# Antibody Fv variants against a DUF1883 domain-containing protein

The target is a DUF1883 domain-containing protein: MARVKASLKLFGGDTVVVRCSERCHIHLMSENKRLKETQTDILSVQDRDNAWLTVPYTGVWNVLIDSHSQSLEHSISYIAA

The starting Fv, numbered sequentially along its heavy (H:) and light (L:) chains: VH: QVQLVQSGAEVKKPGSSVKVSCKASGGTFDDSTVSWVRQAPGQGLEYLGYIIADIGFTNYNEKFKGRVTITADKSTSTAYMELSSLRSEDTAVYYCARYVRDEDKPDTRYDVWGQGTMVTVSS VL: DVVMTQSPLSLPVTLGQPASISCRSSQSVEQDNGQSLLNWFQQRPGQSPRRLIYKASNRDSGVPDRFSGSGSGTDFTLKISRVEAEDVGVYYCMQKTPDTHTFGQGTKLEIK

Backbone model:
Amino acid sequence: MARVKASLKLFGGDTVVVRCSERCHIHLMSENKRLKETQTDILSVQDRDNAWLTVPYTGVWNVLIDSHSQSLEHSISYIAA
Amino acid sequence: QVQLVQSGAEVKKPGSSVKVSCKASGGTFDDSTVSWVRQAPGQGLEYLGYIIADIGFTNYNEKFKGRVTITADKSTSTAYMELSSLRSEDTAVYYCARYVRDEDKPDTRYDVWGQGTMVTVSS
Amino acid sequence: DVVMTQSPLSLPVTLGQPASISCRSSQSVEQDNGQSLLNWFQQRPGQSPRRLIYKASNRDSGVPDRFSGSGSGTDFTLKISRVEAEDVGVYYCMQKTPDTHTFGQGTKLEIK
């Protein structure tokens, strides 16, 4: 079950960095979608222990991590462009 | 307009520590993220580290492992860089930098740098 | 360690002529969604640095369009289409990866 692990105020061009202790699925979703679309995920990496994803526009971005492990450790940060 | 004002020049002896402050004022900016860069006389730019205060995250250049500490006080919009166990090669101008966000034009972007703080390490 | 190498280190240019500065990384700085977080900075004499270009090719607000950046992966270029007197200074590329950030050595641009 994917859970929101962080909500970040980011500018377009900022890069979100996620690291996980185990392989997981990592998603970044814009909180207030700029277009009226039915997409559930904006940016994703699958079956990875890390993600380096640049957001395309300014806004609040939710970081979701989906893992089977109950002991998953993670870190979330970003690099300003 | 956003400005970053750094603390004044310092003269230090080898083995001591220095703590440089960087206060942001004016305008709207990303008040969570501050980067630190130094420049030895006649030399190029060297990255020290950055902090994201909102999430308690720091990143440091491994060259300075254990000697650099970056902190922030969001209530005063002030960031700090402390460098310990000073040596003569630490003589440099130390800069802080932040992003600027324009709330009227949220995709407008540029950086703002402090004026620099000269730290001289000599016997 | 990611090493950023600039060429040339000294660049004398005649006013009104183009200038080109190269920056090469020792390993790819491309991120998961195809972005290269490679920035260019200008430092005029006696001044703090100023970012010109972010993500290899995007100009910061207020940067004249005579400045352009290009490249991906390991090879990047900053071009000035027509050099003006105020362009004198040192230009740095900088890569940003999650592990660290690294500047190139700098390129000193002078009017000859």

Every structure and every effect on binding described here comes from computation rather than experiment.

## Candidate 1: L:Q35->L

Against the target, L:Q35->L is predicted to make for an essentially unchanged binder. This CDR-L1 glutamine rests against target T54, and leucine does the same, which suggests that the contact has no need of an amide. The starting design remains the template, meaning the best design so far, on which each candidate is built.

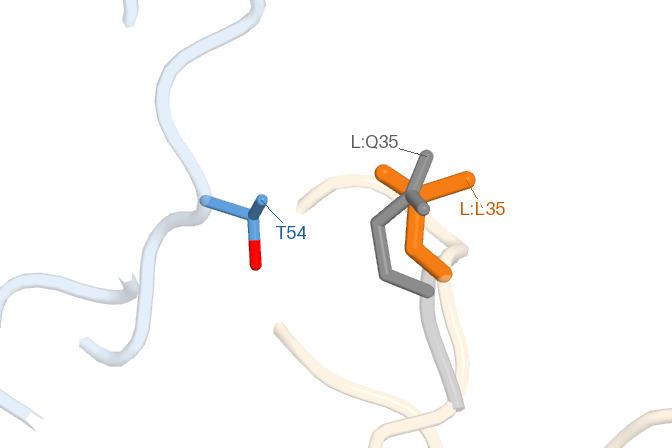
L:Q35->L beside target T54, with the old side chain in gray, the new one in orange and the target in blue. Only one of the repeated predictions is pictured each time, with dashes for its possible hydrogen bonds; a bond that most other predictions lack is treated as absent in the text.

## Candidate 2: L:Y54->F

Computed against the template, L:Y54->F comes out flat for binding. This framework tyrosine lies against A81, the last residue of the target sequence. Phenylalanine keeps the ring and the contact, so the hydroxyl seems dispensable. A tie leaves the template as it is.

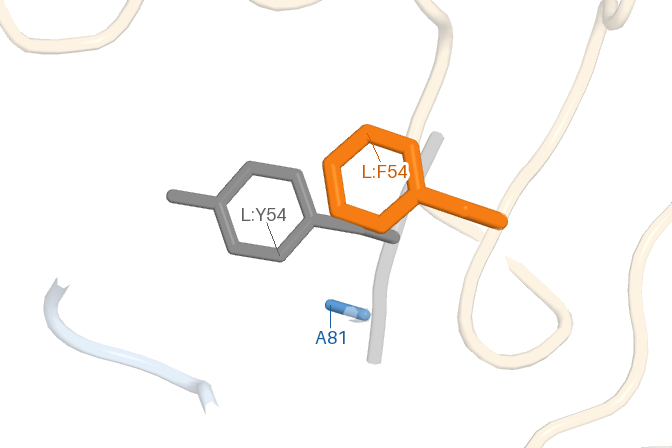
L:Y54->F next to target A81.

## Candidate 3: L:K96->V

In the L:K96->V variant, predicted recognition of the target is about equal to the template's. The CDR-L3 lysine touches target I79 and hydrogen bonds to the backbone of target A80 and A81, whereas valine keeps only the I79 contact.

The hydrogen bonds from H:Y50 to target Y78 and from L:N39 to target A81 also go, while H:R109 and L:K55 gain bonds to the target backbone at A81 and G13, respectively. These shifts may offset one another, and the lysine stays.

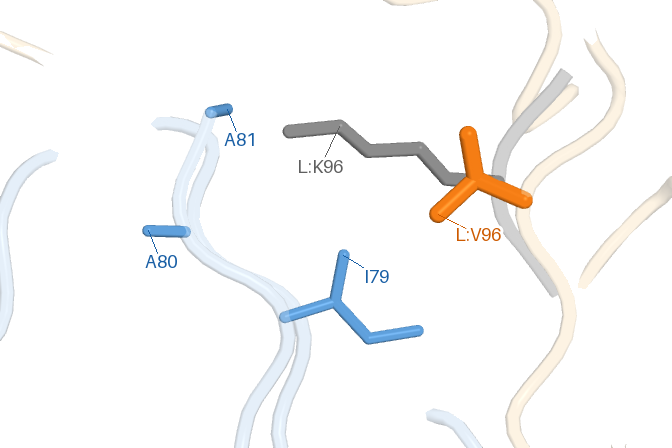
L:K96->V with target I79, A80 and A81.

## Candidate 4: H:R101->F

H:R101->F makes for a binder of much the same predicted strength. The CDR-H3 arginine leans on target F11, and phenylalanine holds that contact while also reaching target T58. An aromatic partner for F11 looks attractive, but arginine's long side chain and flat guanidinium apparently serve as well. The replacement is not kept.

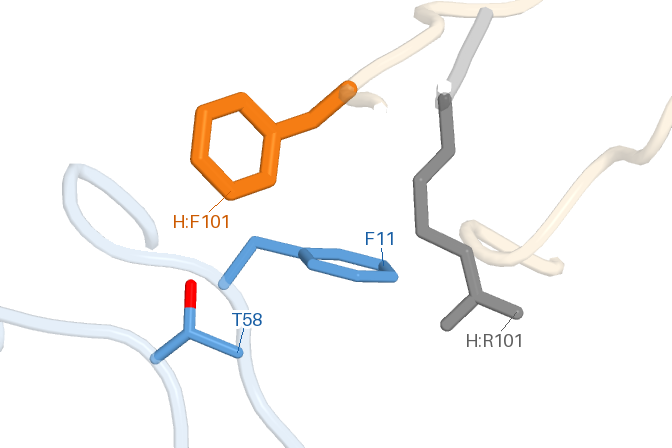
H:R101->F near target F11 and T58, with the old binder laid onto the new pose.

## Candidate 5: H:F57->I and H:Y99->F

Relative to the template, the computed outcome of H:F57->I with H:Y99->F is negative for binding. In CDR-H2, isoleucine still meets target S77 as phenylalanine does. In CDR-H3, H:Y99 sits against target A80 and A81 and hydrogen bonds to their backbone, but phenylalanine retains only the contact with A80. H:Y50 also loses its bond to target Y78.

The missing hydroxyl is a plausible cause, though the smaller side chain at H:57 could contribute too. Neither replacement is carried forward.

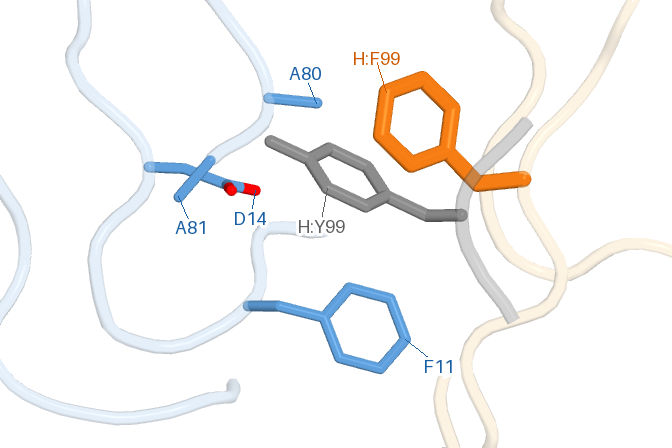
H:Y99->F among target F11, D14, A80 and A81.

## Candidate 6: H:T33->D and H:Y50->D

With H:T33->D and H:Y50->D, modelled recognition is poorer than in the template. H:33, in CDR-H1, only grazes target Y78 as either residue. H:Y50, in CDR-H2, hydrogen bonds to the Y78 backbone, while the much shorter aspartate makes no lasting contact. Farther off, L:D32 loses its backbone pairing with target W52.

Candidate 3 loses the H:Y50 bond without a net penalty, so that bond alone is an unlikely explanation. Removing a ring and placing carboxylates near an uncharged patch may matter more. Both replacements are dropped.

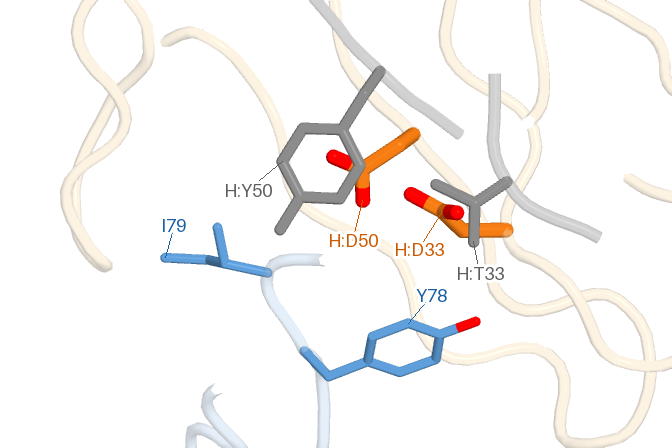
H:T33->D and H:Y50->D near target Y78 and I79.

## Candidate 7: H:Y110->K

Against the target, H:Y110->K is predicted to make for a far better binder. Neither residue at this CDR-H3 position holds a steady contact with the target, and the changes appear in its neighbours. H:D107 gains a backbone-to-backbone hydrogen bond with target G12, contact with target Y57 and a bond to the backbone of target T58, while H:R109 gives up its bond to G12.

The effect is probably indirect: exchanging a bulky ring for a flexible, charged side chain may let the loop settle differently. This candidate becomes the template.

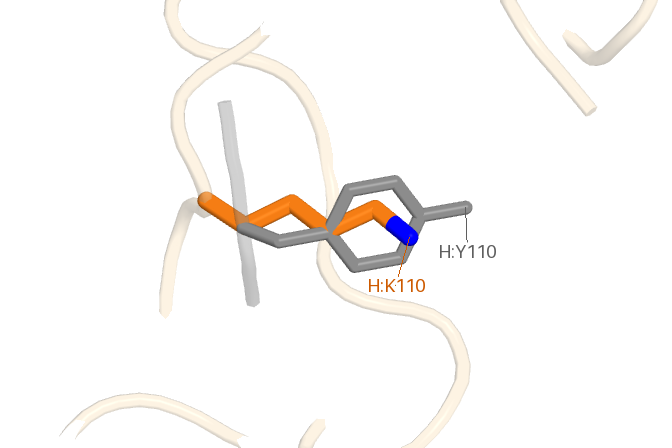
H:Y110->K, with no target residue close enough to draw.

## Candidate 8: H:D107->E and H:R109->E

Computed against the new template, H:D107->E with H:R109->E is strongly negative for binding. In the template, H:D107 engages target G12, Y57 and T58, and H:R109 lies against target F11, D14 and A80, forming a salt bridge with D14. Neither glutamate keeps a stable contact, and a new salt bridge from H:R101 to D14 does not make up the difference.

Charge reversal beside an acidic residue is a likely culprit, although the longer side chain at H:107 may also disturb CDR-H3. The template stands.

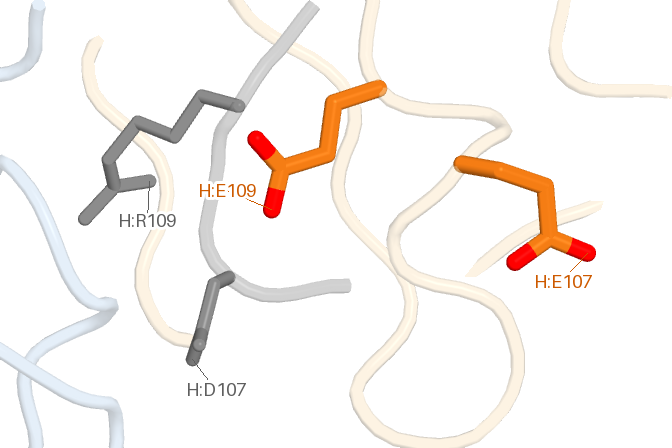
H:D107->E and H:R109->E, with the old binder laid onto the new pose and no target residue near enough to draw.

## Candidate 9: L:Q31->T and L:K55->N

In the variant with L:Q31->T and L:K55->N, predicted recognition is greatly improved over the template. In CDR-L1, glutamine touches target T15 and W52, while the smaller threonine touches only W52. L:L37 now meets T15 in place of target I79 and A81. In CDR-L2, lysine merely rests against target G13, whereas asparagine hydrogen bonds to its backbone.

Shorter polar side chains may let the light chain fit this target strand more closely, but neither replacement is tested alone, so neither can take the credit. Both join H:K110 in the template.

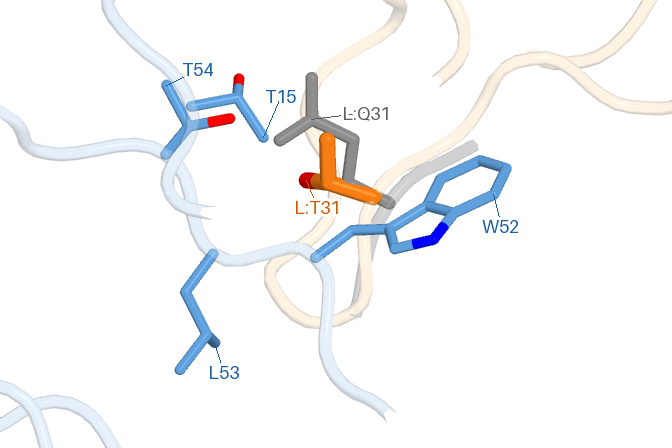
L:Q31->T with target T15, W52, L53 and T54.

## Candidate 10: H:R109->W and L:T31->I

Together, H:R109->W and L:T31->I are expected to make for a far worse binder. Tryptophan keeps the contact with target F11 but loses target A80 and the salt bridge to target D14. Nearby, backbone hydrogen bonds from H:P106 and H:D107 to target T58 disappear, as does the pairing of H:D107 with target G12. Isoleucine adds target L53 and T54 to its W52 contact.

As in candidate 8, a large predicted loss accompanies removal of H:R109. That points to the arginine, though a second replacement clouds both cases. The pair is discarded.

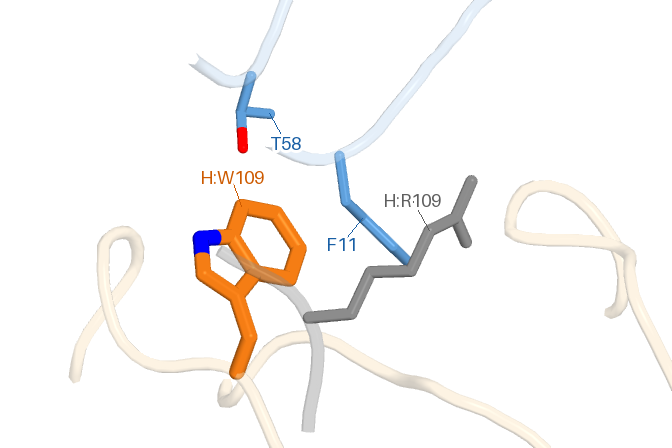
H:R109->W near target F11 and T58, with the old binder laid onto the new pose.

## Candidate 11: L:Q35->N and L:K96->M

For L:Q35->N with L:K96->M, the computed outcome is flat for binding. Asparagine still touches target T54. Methionine keeps target I79 but lacks lysine's hydrogen bonds to target A80 and A81, echoing the valine of candidate 3.

The bonds from H:P106 to target T58 and from H:D107 to target G12 also vanish here, so their loss alone probably does not explain candidate 10. The template is retained.

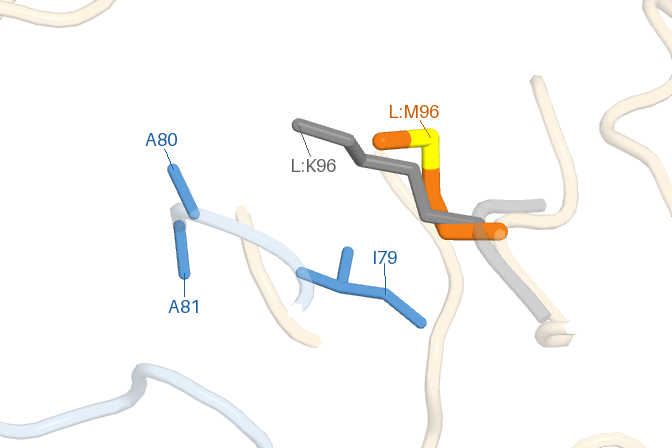
L:K96->M beside target I79, A80 and A81.

## Candidate 12: H:D107->N

In the H:D107->N variant, modelled recognition roughly matches the template's. Asparagine gives up a salt bridge with target R34, picks up contact with target Y57 and preserves the hydrogen bonds to target G12 and T58. This CDR-H3 position therefore seems not to need a negative charge. With nothing gained, aspartate stays.

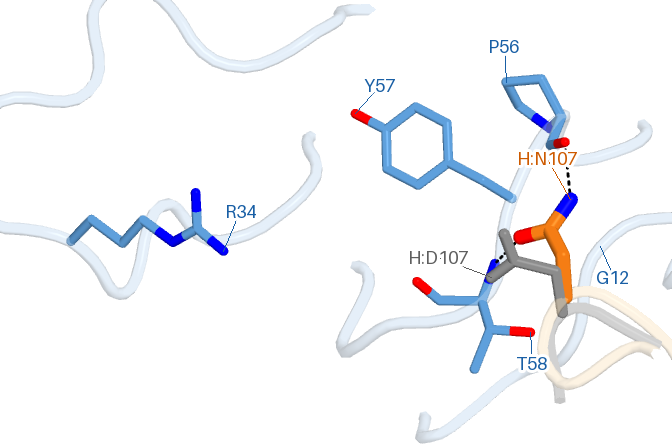
H:D107->N among target G12, R34, P56, Y57 and T58.

## Candidate 13: L:E30->D

L:E30->D leaves the binder about as strong in the prediction and is not adopted. Either acid at this CDR-L1 position only brushes target W52, so shortening it has little to disrupt. L:D32 stops packing against W52, at no evident cost.

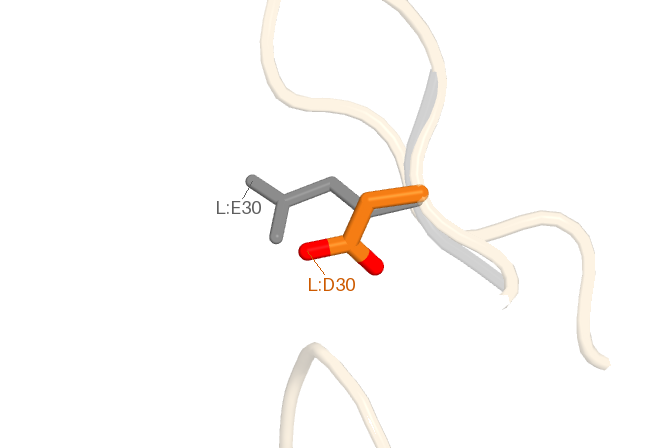
L:E30->D, with no target residue within drawing range.

## Candidate 14: L:D99->N

Computed against the template, L:D99->N is neutral for binding. The CDR-L3 aspartate forms a salt bridge with target R19, which asparagine hardly reaches. Salt bridges often gain little overall because both charges must shed water to pair, and that may apply here. The template keeps its aspartate.

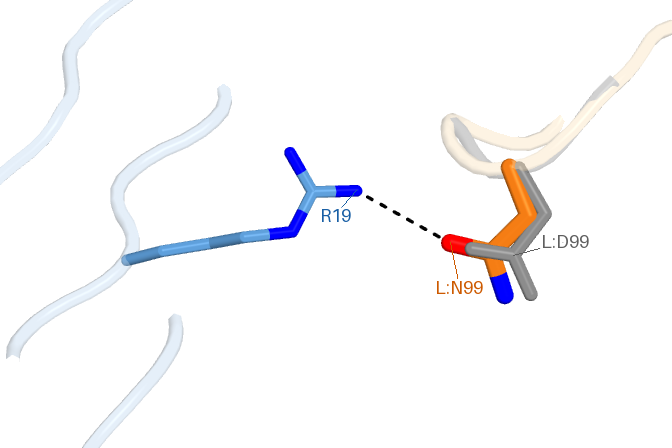
L:D99->N facing target R19.

## Candidate 15: H:G56->D and L:T100->G

With H:G56->D and L:T100->G, predicted recognition is on a par with the template's. These positions, in CDR-H2 and CDR-L3, have no persistent target contact before or after. L:D99 trades its salt bridge with target R19 for contact with target W52, another sign that the bridge is optional. Neither replacement is kept.

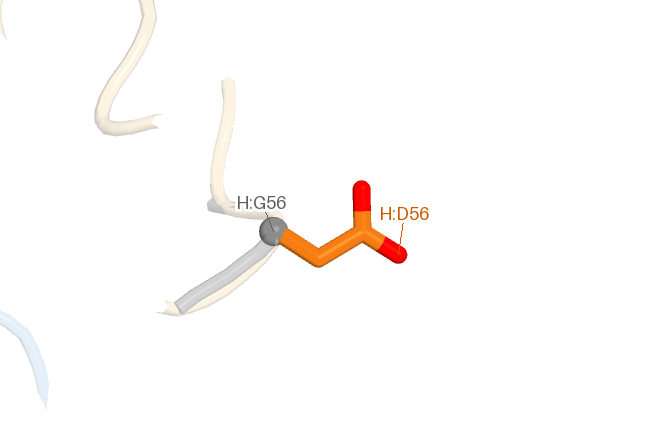
H:G56->D, with no target residue close enough to show.

## Candidate 16: L:P98->Q

Against the target, L:P98->Q makes for a binder of about the same predicted strength. The CDR-L3 proline nestles against target V17, W52 and I79, while glutamine only skims W52. Losing that hydrophobic packing might be expected to hurt, and the contacts do not explain why it does not. Proline remains.

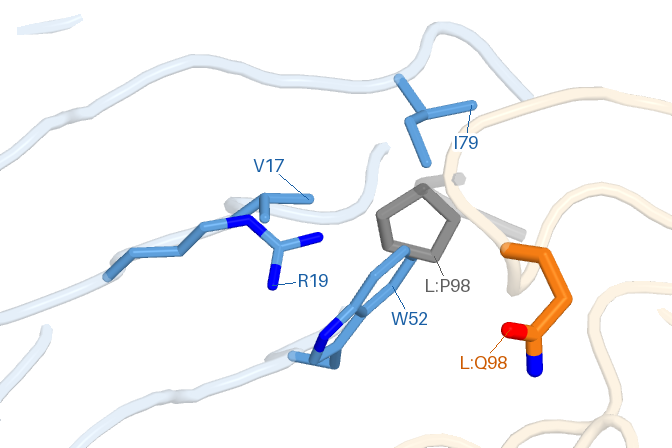
L:P98->Q near target V17, R19, W52 and I79.

## What the predictions favor for this target

The best design overall is candidate 9, which carries H:Y110->K, L:Q31->T and L:K55->N and is predicted to bind far better than the start.

Its sequence: VH: QVQLVQSGAEVKKPGSSVKVSCKASGGTFDDSTVSWVRQAPGQGLEYLGYIIADIGFTNYNEKFKGRVTITADKSTSTAYMELSSLRSEDTAVYYCARYVRDEDKPDTRKDVWGQGTMVTVSS VL: DVVMTQSPLSLPVTLGQPASISCRSSQSVETDNGQSLLNWFQQRPGQSPRRLIYNASNRDSGVPDRFSGSGSGTDFTLKISRVEAEDVGVYYCMQKTPDTHTFGQGTKLEIK

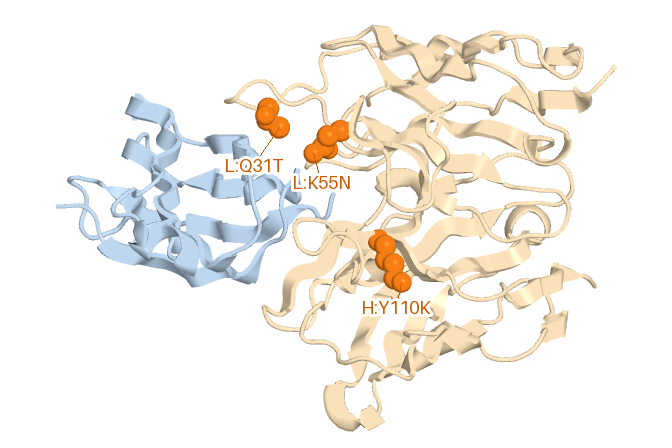
The final complex, with the target in pale blue, the binder in pale orange and the side chains that differ from the start as orange spheres.

In CDR-H3, the predictions favor arginine at H:109, which both packs against target F11 and pairs with target D14. They also favor a short polar residue, aspartate or asparagine, at H:107 beside target G12 and T58. Lysine over tyrosine at H:110 is the only gain traced to a single replacement, even though it has no steady target contact.

In the light chain, they favor threonine at L:31 against target W52 together with asparagine at L:55 against target G13. L:D32 and L:N33 hydrogen bond along the target's W52 to T54 strand, and L:D32 pairs with target R48, though neither position is varied. Along the target's last residues, Y78 to A81, the tyrosines at H:50 and H:99 and the phenylalanine at H:57 look worth keeping, on the evidence of paired replacements.

The replacements tried at L:30, L:35, L:54, L:96, L:98, L:99, L:100, H:56 and H:101 make little predicted difference. The combinations to avoid are glutamates at H:107 and H:109, tryptophan at H:109 with isoleucine at L:31, aspartates at H:33 and H:50, and isoleucine at H:57 with phenylalanine at H:99.